The target was C-type lectin domain family 4 member A, modelled as a single chain of 101 residues that may represent one domain of the protein. The binder was an 82-residue minibinder. Nothing described here was made or assayed: the structures and the binding outcomes alike are computed predictions.

Target sequence: MEAHLVVINSKEEQDFITQNMDTNVAYYVGLSDPEGQGHWQWVDQTPYNQSATFWHPGEPSYGGEHCVILNYRRQHTQWGWNNNICNLPQRLVCEMMKIYL

Starting binder sequence: LIEEDVRVIKEIIEPGTIYAPGPSGRSSDPIILAHVNGKRIVFIFEPDSVTVRLYKGNELVDEEITSSLEELKAVIRKFLAQ

A model of the two together, with the target as the first chain:
Amino acid sequence: MEAHLVVINSKEEQDFITQNMDTNVAYYVGLSDPEGQGHWQWVDQTPYNQSATFWHPGEPSYGGEHCVILNYRRQHTQWGWNNNICNLPQRLVCEMMKIYL
Amino acid sequence: LIEEDVRVIKEIIEPGTIYAPGPSGRSSDPIILAHVNGKRIVFIFEPDSVTVRLYKGNELVDEEITSSLEELKAVIRKFLAQ
């Protein structure tokens, strides 16, 4: 079975994903900084593009938080990314490899 | 072939196994996005049910809630035929 944590490359894609989500729940996505050096990497090796990111204001933060969640912040009434430690139990949002027939 | 599509989706919907590299805090209740033949099918797993949504582009065109594997397979076949 072939699925990976979701890769988000556009505002349209982010908006599609979040319309299926619970505003009270955080979901891991397929972005990480495994070496802790501020070098964000997508799980499918899609190049990280700083001009196509959806971080919450003030994120990413420095420290030992190498994984990324997508969550809703009522303060700004919007979905966005936050970096987080990788061992917290959160839900997942995944995508299958595309199947063309 | 429709049979191959069902086989692939069947493999992803089988209980208890979601591949999630990276975080150690896996959940058994994922959201899974599938893209088949220009259709988007979204699976929202809950403890006792799976909600299946069919999209054409960004427009939700059908939705079913299933409570068994056999119901889930039937909905997948129905949505893939649309």

In the starting model, the first strand of the binder lay alongside the target strand L92–M96. Binder I31 and L33 formed backbone hydrogen bonds with target L92, C94 and M96, while their side chains packed against M21, Y27 and V93, and against F16 and E95, respectively. I32 and A34 touched M96. Ahead of this strand, a long loop placed A20 on L92, P23 on L5, Y28 and C67, and S24 beside C86 and N87. The second and third strands reached the target helix, where R40, V42 and Y55 packed on F16, and R53 and Y55 hydrogen-bonded to N20. The first helix contributed D5 against L101 and I12 against M96. This design was the first reference; each trial was compared with the best design found up to that point.

The first trial carried the mutation I13L, in the first helix. As far as binding the target goes, it was predicted to be neutral, and the reference was retained. Neither side chain had a steady target contact, although A20 gained one with H4. Leucine and isoleucine are similar in size and both nonpolar, which may be why the exchange was tolerated.

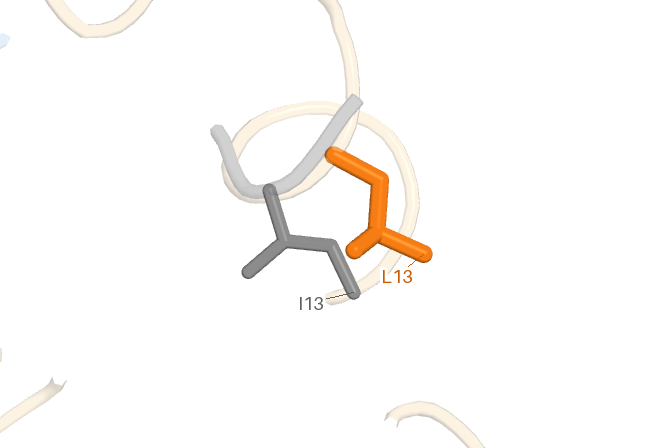
Close-up of I13L, with the old side chain in gray and the new one in orange; no target residue is close enough to be drawn. Throughout, dashed lines are the polar contacts of just the one model drawn; the discussion ignores those that don't recur across predictions.

The second trial tested E11L, also in the first helix. The variant was predicted to behave as a severely compromised binder, so the reference stood. E11 had no steady contact with the target, and no dependable placement was obtained for the variant. The interface contacts therefore do not explain the loss.

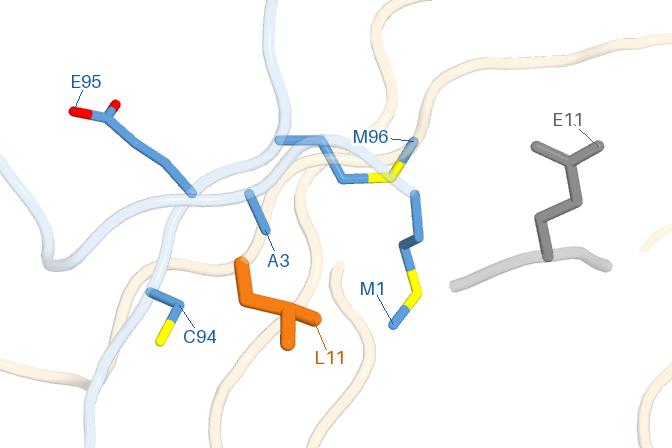
Close-up of E11L, laid onto the earlier design's pose, with target residues M1, A3, C94, E95 and M96.

The third trial introduced L33A in the first strand. Against the reference, it was predicted to lose on binding by a large margin, and it was not carried forward. L33 had packed on target F16 and E95 while its backbone paired with C94 and M96; the variant gave no reliable pose. Alanine's much smaller side chain probably left too little nonpolar surface for F16.

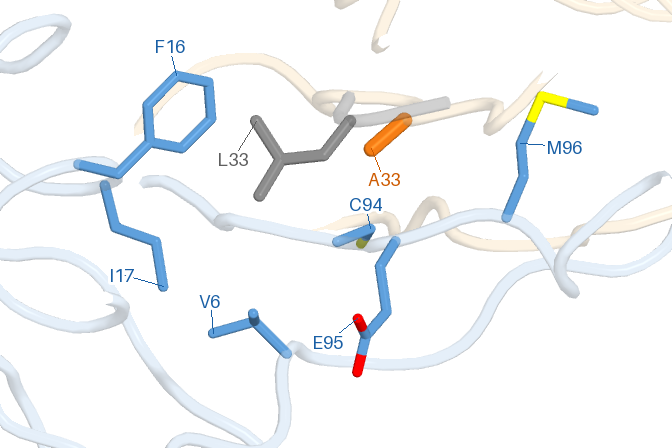
Close-up of L33A, laid onto the earlier design's pose, with target residues V6, F16, I17, C94, E95 and M96.

The fourth trial made the mutation R26F in the long loop. With it, the binder was predicted to hold the target more firmly, and the variant became the reference. R26 had made only marginal contact with target Q90, whereas F26 packed on Y28 and L92. The gain plausibly came from placing a nonpolar aromatic ring against these two residues.

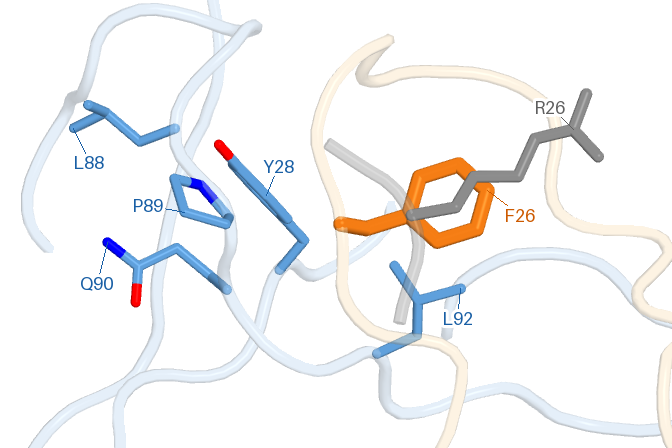
Close-up of R26F, with target residues Y28, L88, P89, Q90 and L92.

The fifth trial combined I31V and L33V in the first strand with F45W in the second. Binding was predicted to deteriorate greatly relative to the reference, which was kept. I31 had packed on target M21, Y27 and V93, L33 on F16 and E95, and the backbone of F45 had hydrogen-bonded to R91. None of these contacts could be confirmed in the variant, whose pose was unreliable. The two valines offered less nonpolar surface, a possible cause, but the trial does not separate the three mutations.

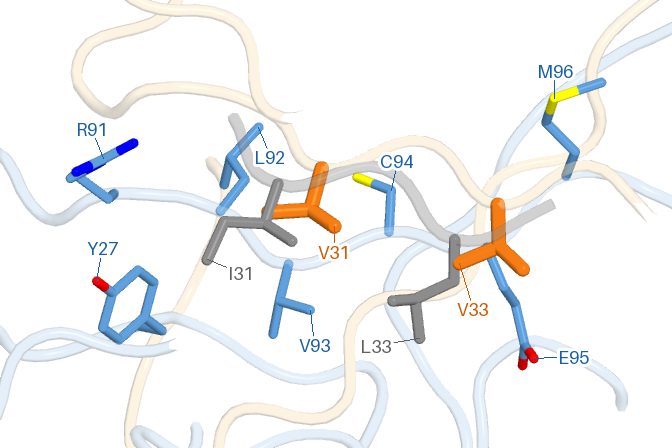
Close-up of I31V and L33V, laid onto the earlier design's pose, with target residues Y27, R91, L92, V93, C94, E95 and M96.

The sixth trial tested I32V, between those two strand positions. As far as binding the target goes, the mutation was predicted to be strongly detrimental, and the reference did not change. I32 had packed on target M96, and the shorter valine yielded no trustworthy pose. The loss of side-chain bulk may have been responsible.

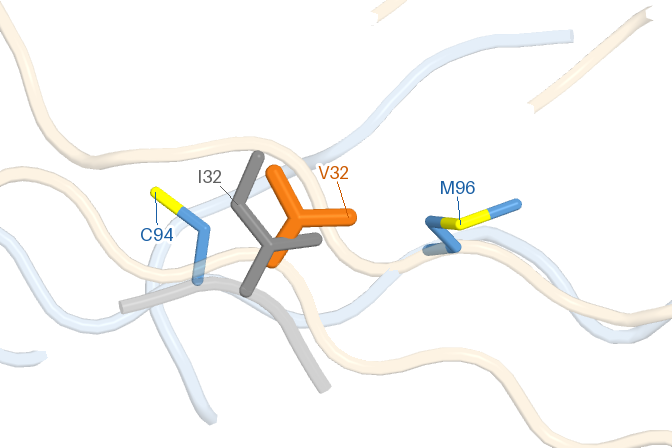
Close-up of I32V, laid onto the earlier design's pose, with target residues C94 and M96.

The seventh trial returned to the first helix with I13V. This variant was predicted to behave as a much poorer binder and was set aside. Position 13 again lacked a steady target contact, but the binder shifted: the backbone hydrogen bonds from D29 and F45 to target R91 disappeared, and D29 formed a salt bridge with R91 instead. Valine is smaller than either isoleucine or leucine, so a loss of bulk inside the binder is a possible, indirect cause.

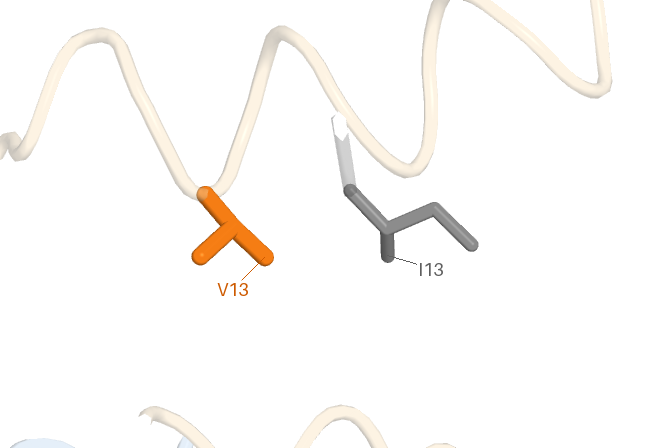
Close-up of I13V, with the old binder laid onto the new pose; no target residue is close enough to be drawn.

The eighth trial placed P21I in the long loop. Against the reference, it was predicted to lose on binding, again by a wide margin, and the reference was retained. P21 had packed on target V43; I21 packed on M21, Y27 and M96 in a different overall pose. The new residue thus had nonpolar partners, but apparently at the expense of the original arrangement.

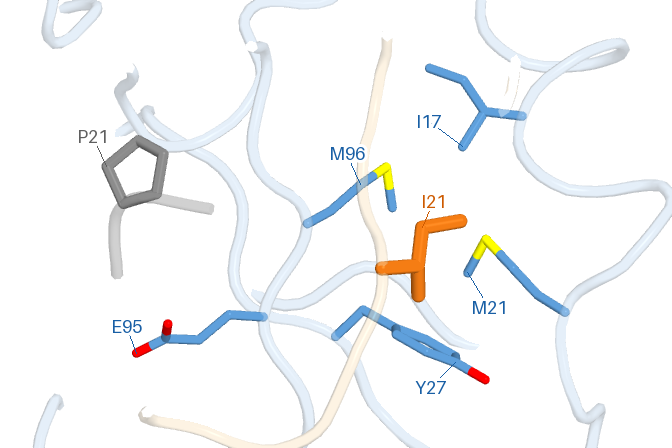
Close-up of P21I, with the old binder laid onto the new pose and target residues I17, M21, Y27, E95 and M96.

The ninth trial made the mutation V42Y in the second strand. With it, the binder was predicted to hold the target about as firmly as before, and the reference was unchanged. V42 had packed on target F16 and N20; Y42 kept both contacts, added I17 and hydrogen-bonded to the I17 backbone. R40 also gained a salt bridge with E12, while I12 lost its contact with M96. The added contacts may have been offset by that loss.

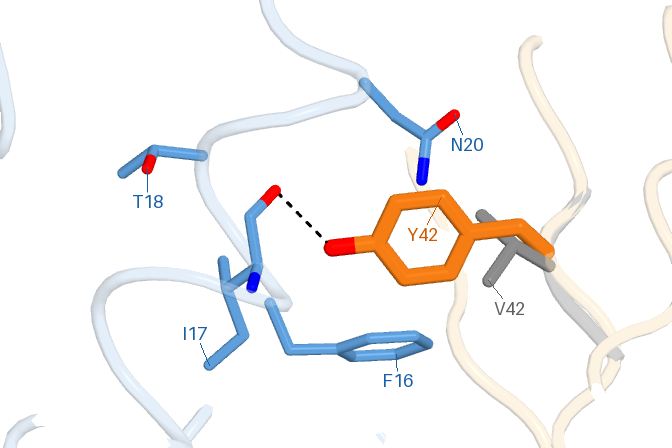
Close-up of V42Y, with target residues F16, I17, T18 and N20.

The tenth trial introduced S24P in the long loop. Binding was predicted to deteriorate sharply relative to the reference, and the mutation was not kept. The backbone of S24 had paired with that of target C86, and the variant had no dependable pose. Proline lacks a backbone N–H and stiffens the chain, which probably disfavored this pairing.

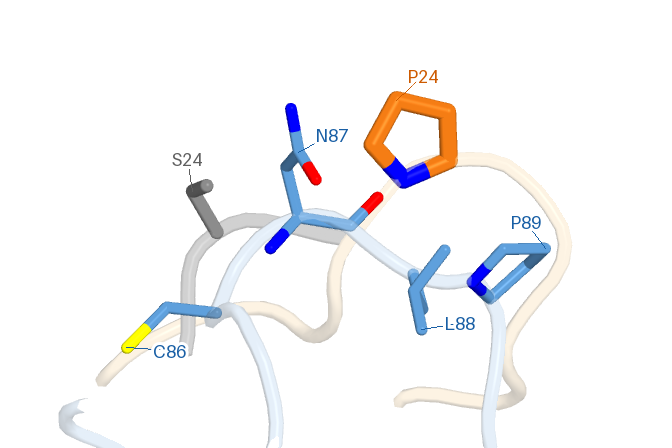
Close-up of S24P, laid onto the earlier design's pose, with target residues C86, N87, L88 and P89.

The eleventh trial tested I9K in the first helix. As far as binding the target goes, the mutation was predicted to be highly detrimental, and the reference remained in place. I9 had no steady target contact, and the variant could not be placed with confidence. Exchanging a nonpolar side chain for a charged one may have disturbed the binder itself, though the contacts do not show this.

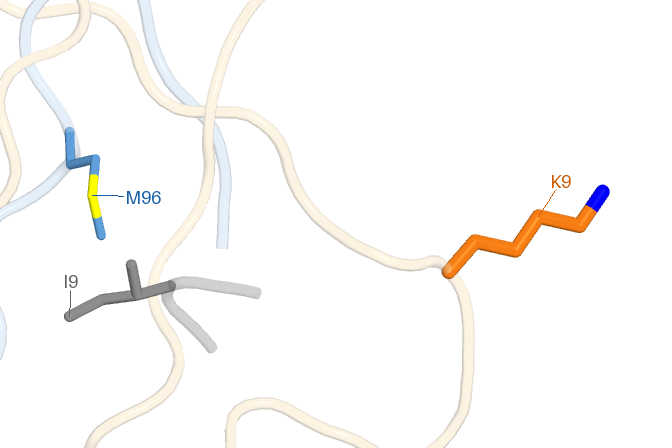
Close-up of I9K, laid onto the earlier design's pose, with target residue M96.

The twelfth trial carried G22L in the long loop. The variant was predicted to behave as an improved binder and was adopted as the reference. G22 had made no steady contact, whereas L22 packed on target L5. Nearby, P23 gained L92 and the side chain of S24 hydrogen-bonded to the C86 backbone, although I12 lost M96. The new nonpolar contact with L5 offers a likely reason for the gain.

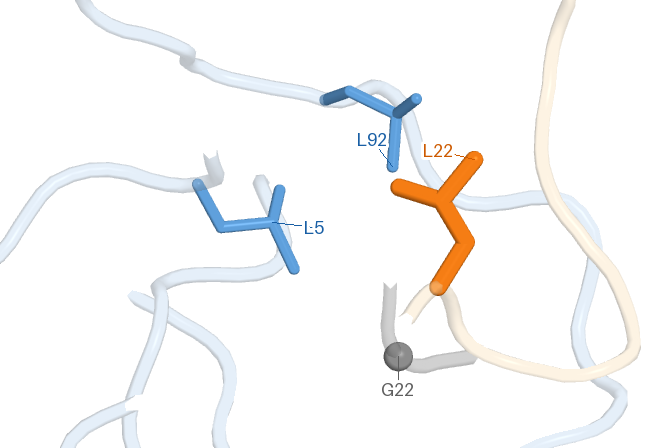
Close-up of G22L, with target residues L5 and L92.

The thirteenth trial combined Y19D, L22I and P23D, all in the long loop. Against the reference, the combination was predicted to lose on binding by a large margin, and it was rejected. Y19 had packed on target E2 and paired through its backbone with A3; D19 packed on H4 instead. I22 lost L5 and only grazed C86, while D23 exchanged Y28, C86 and L92 for N87. The backbone hydrogen bonds from D29 and F45 to R91 were also lost. Two acidic side chains in a largely nonpolar region may have contributed, but the individual effects cannot be separated.

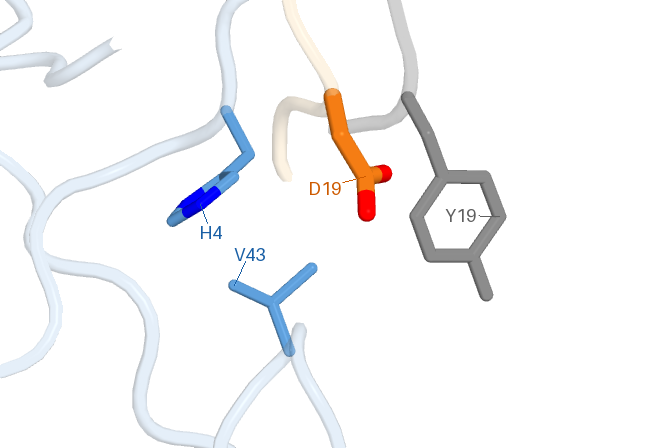
Close-up of Y19D, with the old binder laid onto the new pose and target residues H4 and V43.

The fourteenth trial examined Y19N alone. With it, the binder was predicted to hold the target far less firmly, so the reference was unchanged. The tyrosine's packing on target E2 and its backbone pairing with A3 could not be confirmed, because the variant gave no reliable pose. Asparagine is smaller and lacks the aromatic ring, a plausible reason for the loss.

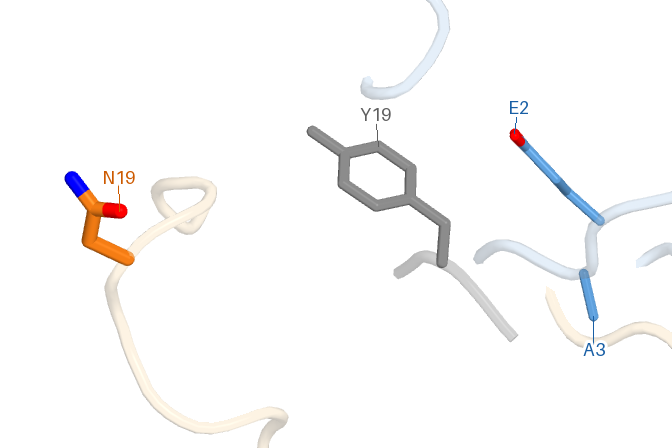
Close-up of Y19N, laid onto the earlier design's pose, with target residues E2 and A3.

The fifteenth trial made the mutation E14V, in the loop following the first helix. Binding was predicted to hold steady relative to the reference, which was retained. E14 had packed on target I99, and V14 had no steady contact. That single contact therefore appeared dispensable in this variant.

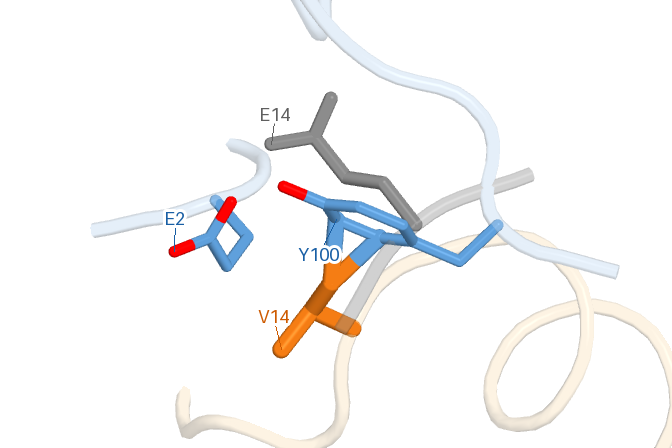
Close-up of E14V, with the old binder laid onto the new pose and target residues E2 and Y100.

The sixteenth trial placed E14Q at the same position. As far as binding the target goes, this mutation was predicted to be severely detrimental, and the reference stood. Q14 also lost I99; elsewhere I12 regained M96 and Y19 gained V43, but I31 lost V93. Since E14V lost the same I99 contact without penalty, the contacts do not satisfactorily explain the difference.

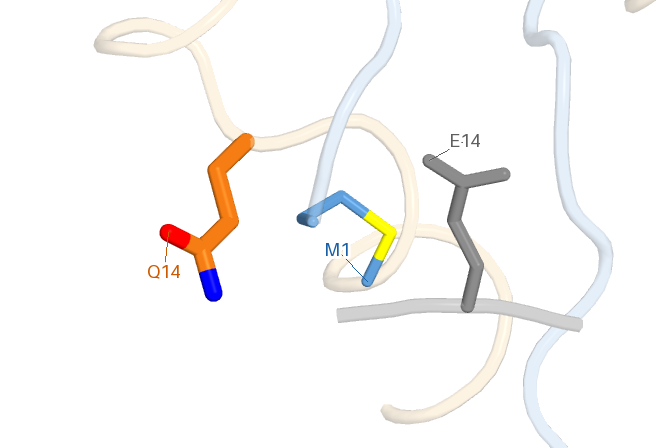
Close-up of E14Q, with the old binder laid onto the new pose and target residue M1.

The seventeenth trial combined I13S in the first helix with A20N and F26E in the long loop. The variant was predicted to behave as a badly compromised binder and was discarded. In the reference, I13 had packed on target I99, A20 on H4, and F26 on Y28 and L92; none of the replacements made a steady contact. The pose shifted, and L22 lost L5 while P23 lost Y28 and C86. Replacing three nonpolar side chains with polar or charged ones probably weakened the packing, but no single mutation can be blamed.

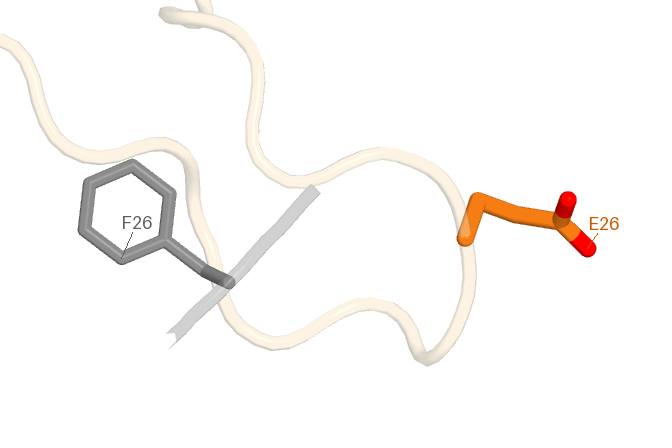
Close-up of F26E, with the old binder laid onto the new pose; no target residue is close enough to be drawn.

The eighteenth trial combined F26S and S27L in the long loop with L33I in the first strand. Against the reference, the combination was predicted to win on binding, and it became the reference. S26 kept target L92 but lost Y28. L27 retained the backbone pairing with Q90 and the packing on R91, and added P89 and Q90. I33 kept F16, E95 and the strand pairing, and added I17. The wider nonpolar contact at positions 27 and 33 may have outweighed the loss at 26, although the trial does not isolate any of the three.

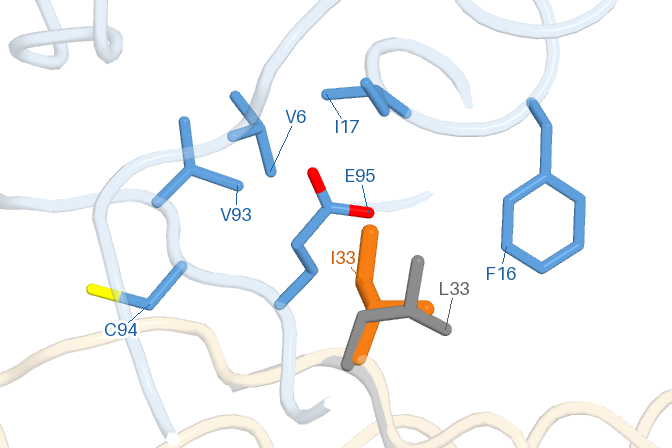
Close-up of L33I, with target residues V6, F16, I17, V93, C94 and E95.

The nineteenth trial tested P23I in the long loop. With it, the binder was predicted to hold the target just as firmly, and the reference was kept. P23 had packed on target L5, Y28, C67 and C86; I23 retained only Y28 and C67. L22 lost L5 and L92, and the S24 side chain lost its hydrogen bond to C86, while A20 gained L5, Y19 paired with L5 and E4 reached L101. These gains may have balanced the losses.

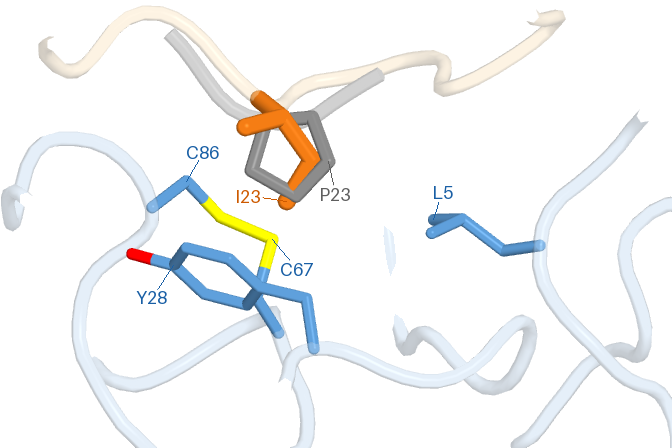
Close-up of P23I, with target residues L5, Y28, C67 and C86.

The best design overall was therefore the one from the eighteenth trial, which differed from the starting binder by G22L, R26S, S27L and L33I. It was predicted to bind far better than the start.

Final binder sequence: LIEEDVRVIKEIIEPGTIYAPLPSGSLSDPIIIAHVNGKRIVFIFEPDSVTVRLYKGNELVDEEITSSLEELKAVIRKFLAQ

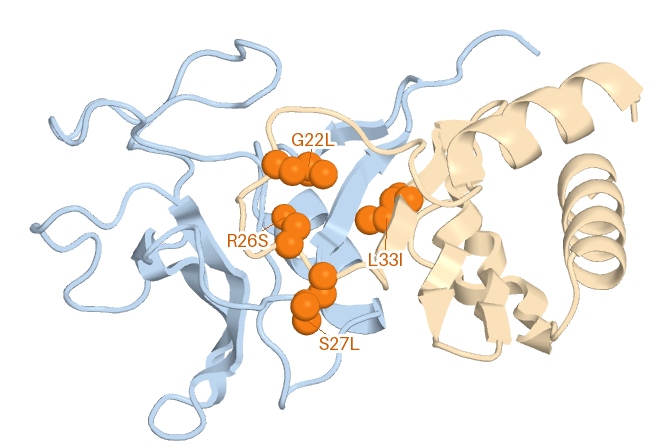
The whole final complex, with the target in pale blue, the binder in pale orange and the side chains that differ from the start as orange spheres.

Taken together, the predictions favor a binder that pairs a strand with target L92–M96 and fills the neighboring surface with well-sized nonpolar side chains. Position 32 called for isoleucine rather than valine against M96. Position 33 needed more bulk than alanine against F16; isoleucine was accepted there within an improving combination. The valines at 31 and 33 failed only alongside another mutation, so their separate costs remain unknown.

In the long loop, leucine at 22 was favored over glycine, near L5 and L92. Position 19 favored tyrosine over asparagine, and position 23 accepted either proline or isoleucine beside Y28 and C67. Proline was best avoided at 24, where the backbone meets C86, and isoleucine at 21. At position 26, phenylalanine improved on arginine, yet serine was accepted in a better combination, so an aromatic ring was not essential. Leucine at 27, over P89, Q90 and R91, was promising but not tested alone. Acidic residues at 19, 23 and 26 appeared only in losing combinations, which advises caution rather than proving harm.

Around the target helix, position 42 tolerated valine or tyrosine against F16 and N20. The final model also retained R40 with E12, E46 with R91, and R53 and Y55 with N20; these polar contacts are worth preserving, though none was tested by mutation. Finally, the predictions advise against treating residues without target contacts as free to change: E11L, I9K and I13V were all costly, whereas I13L was not.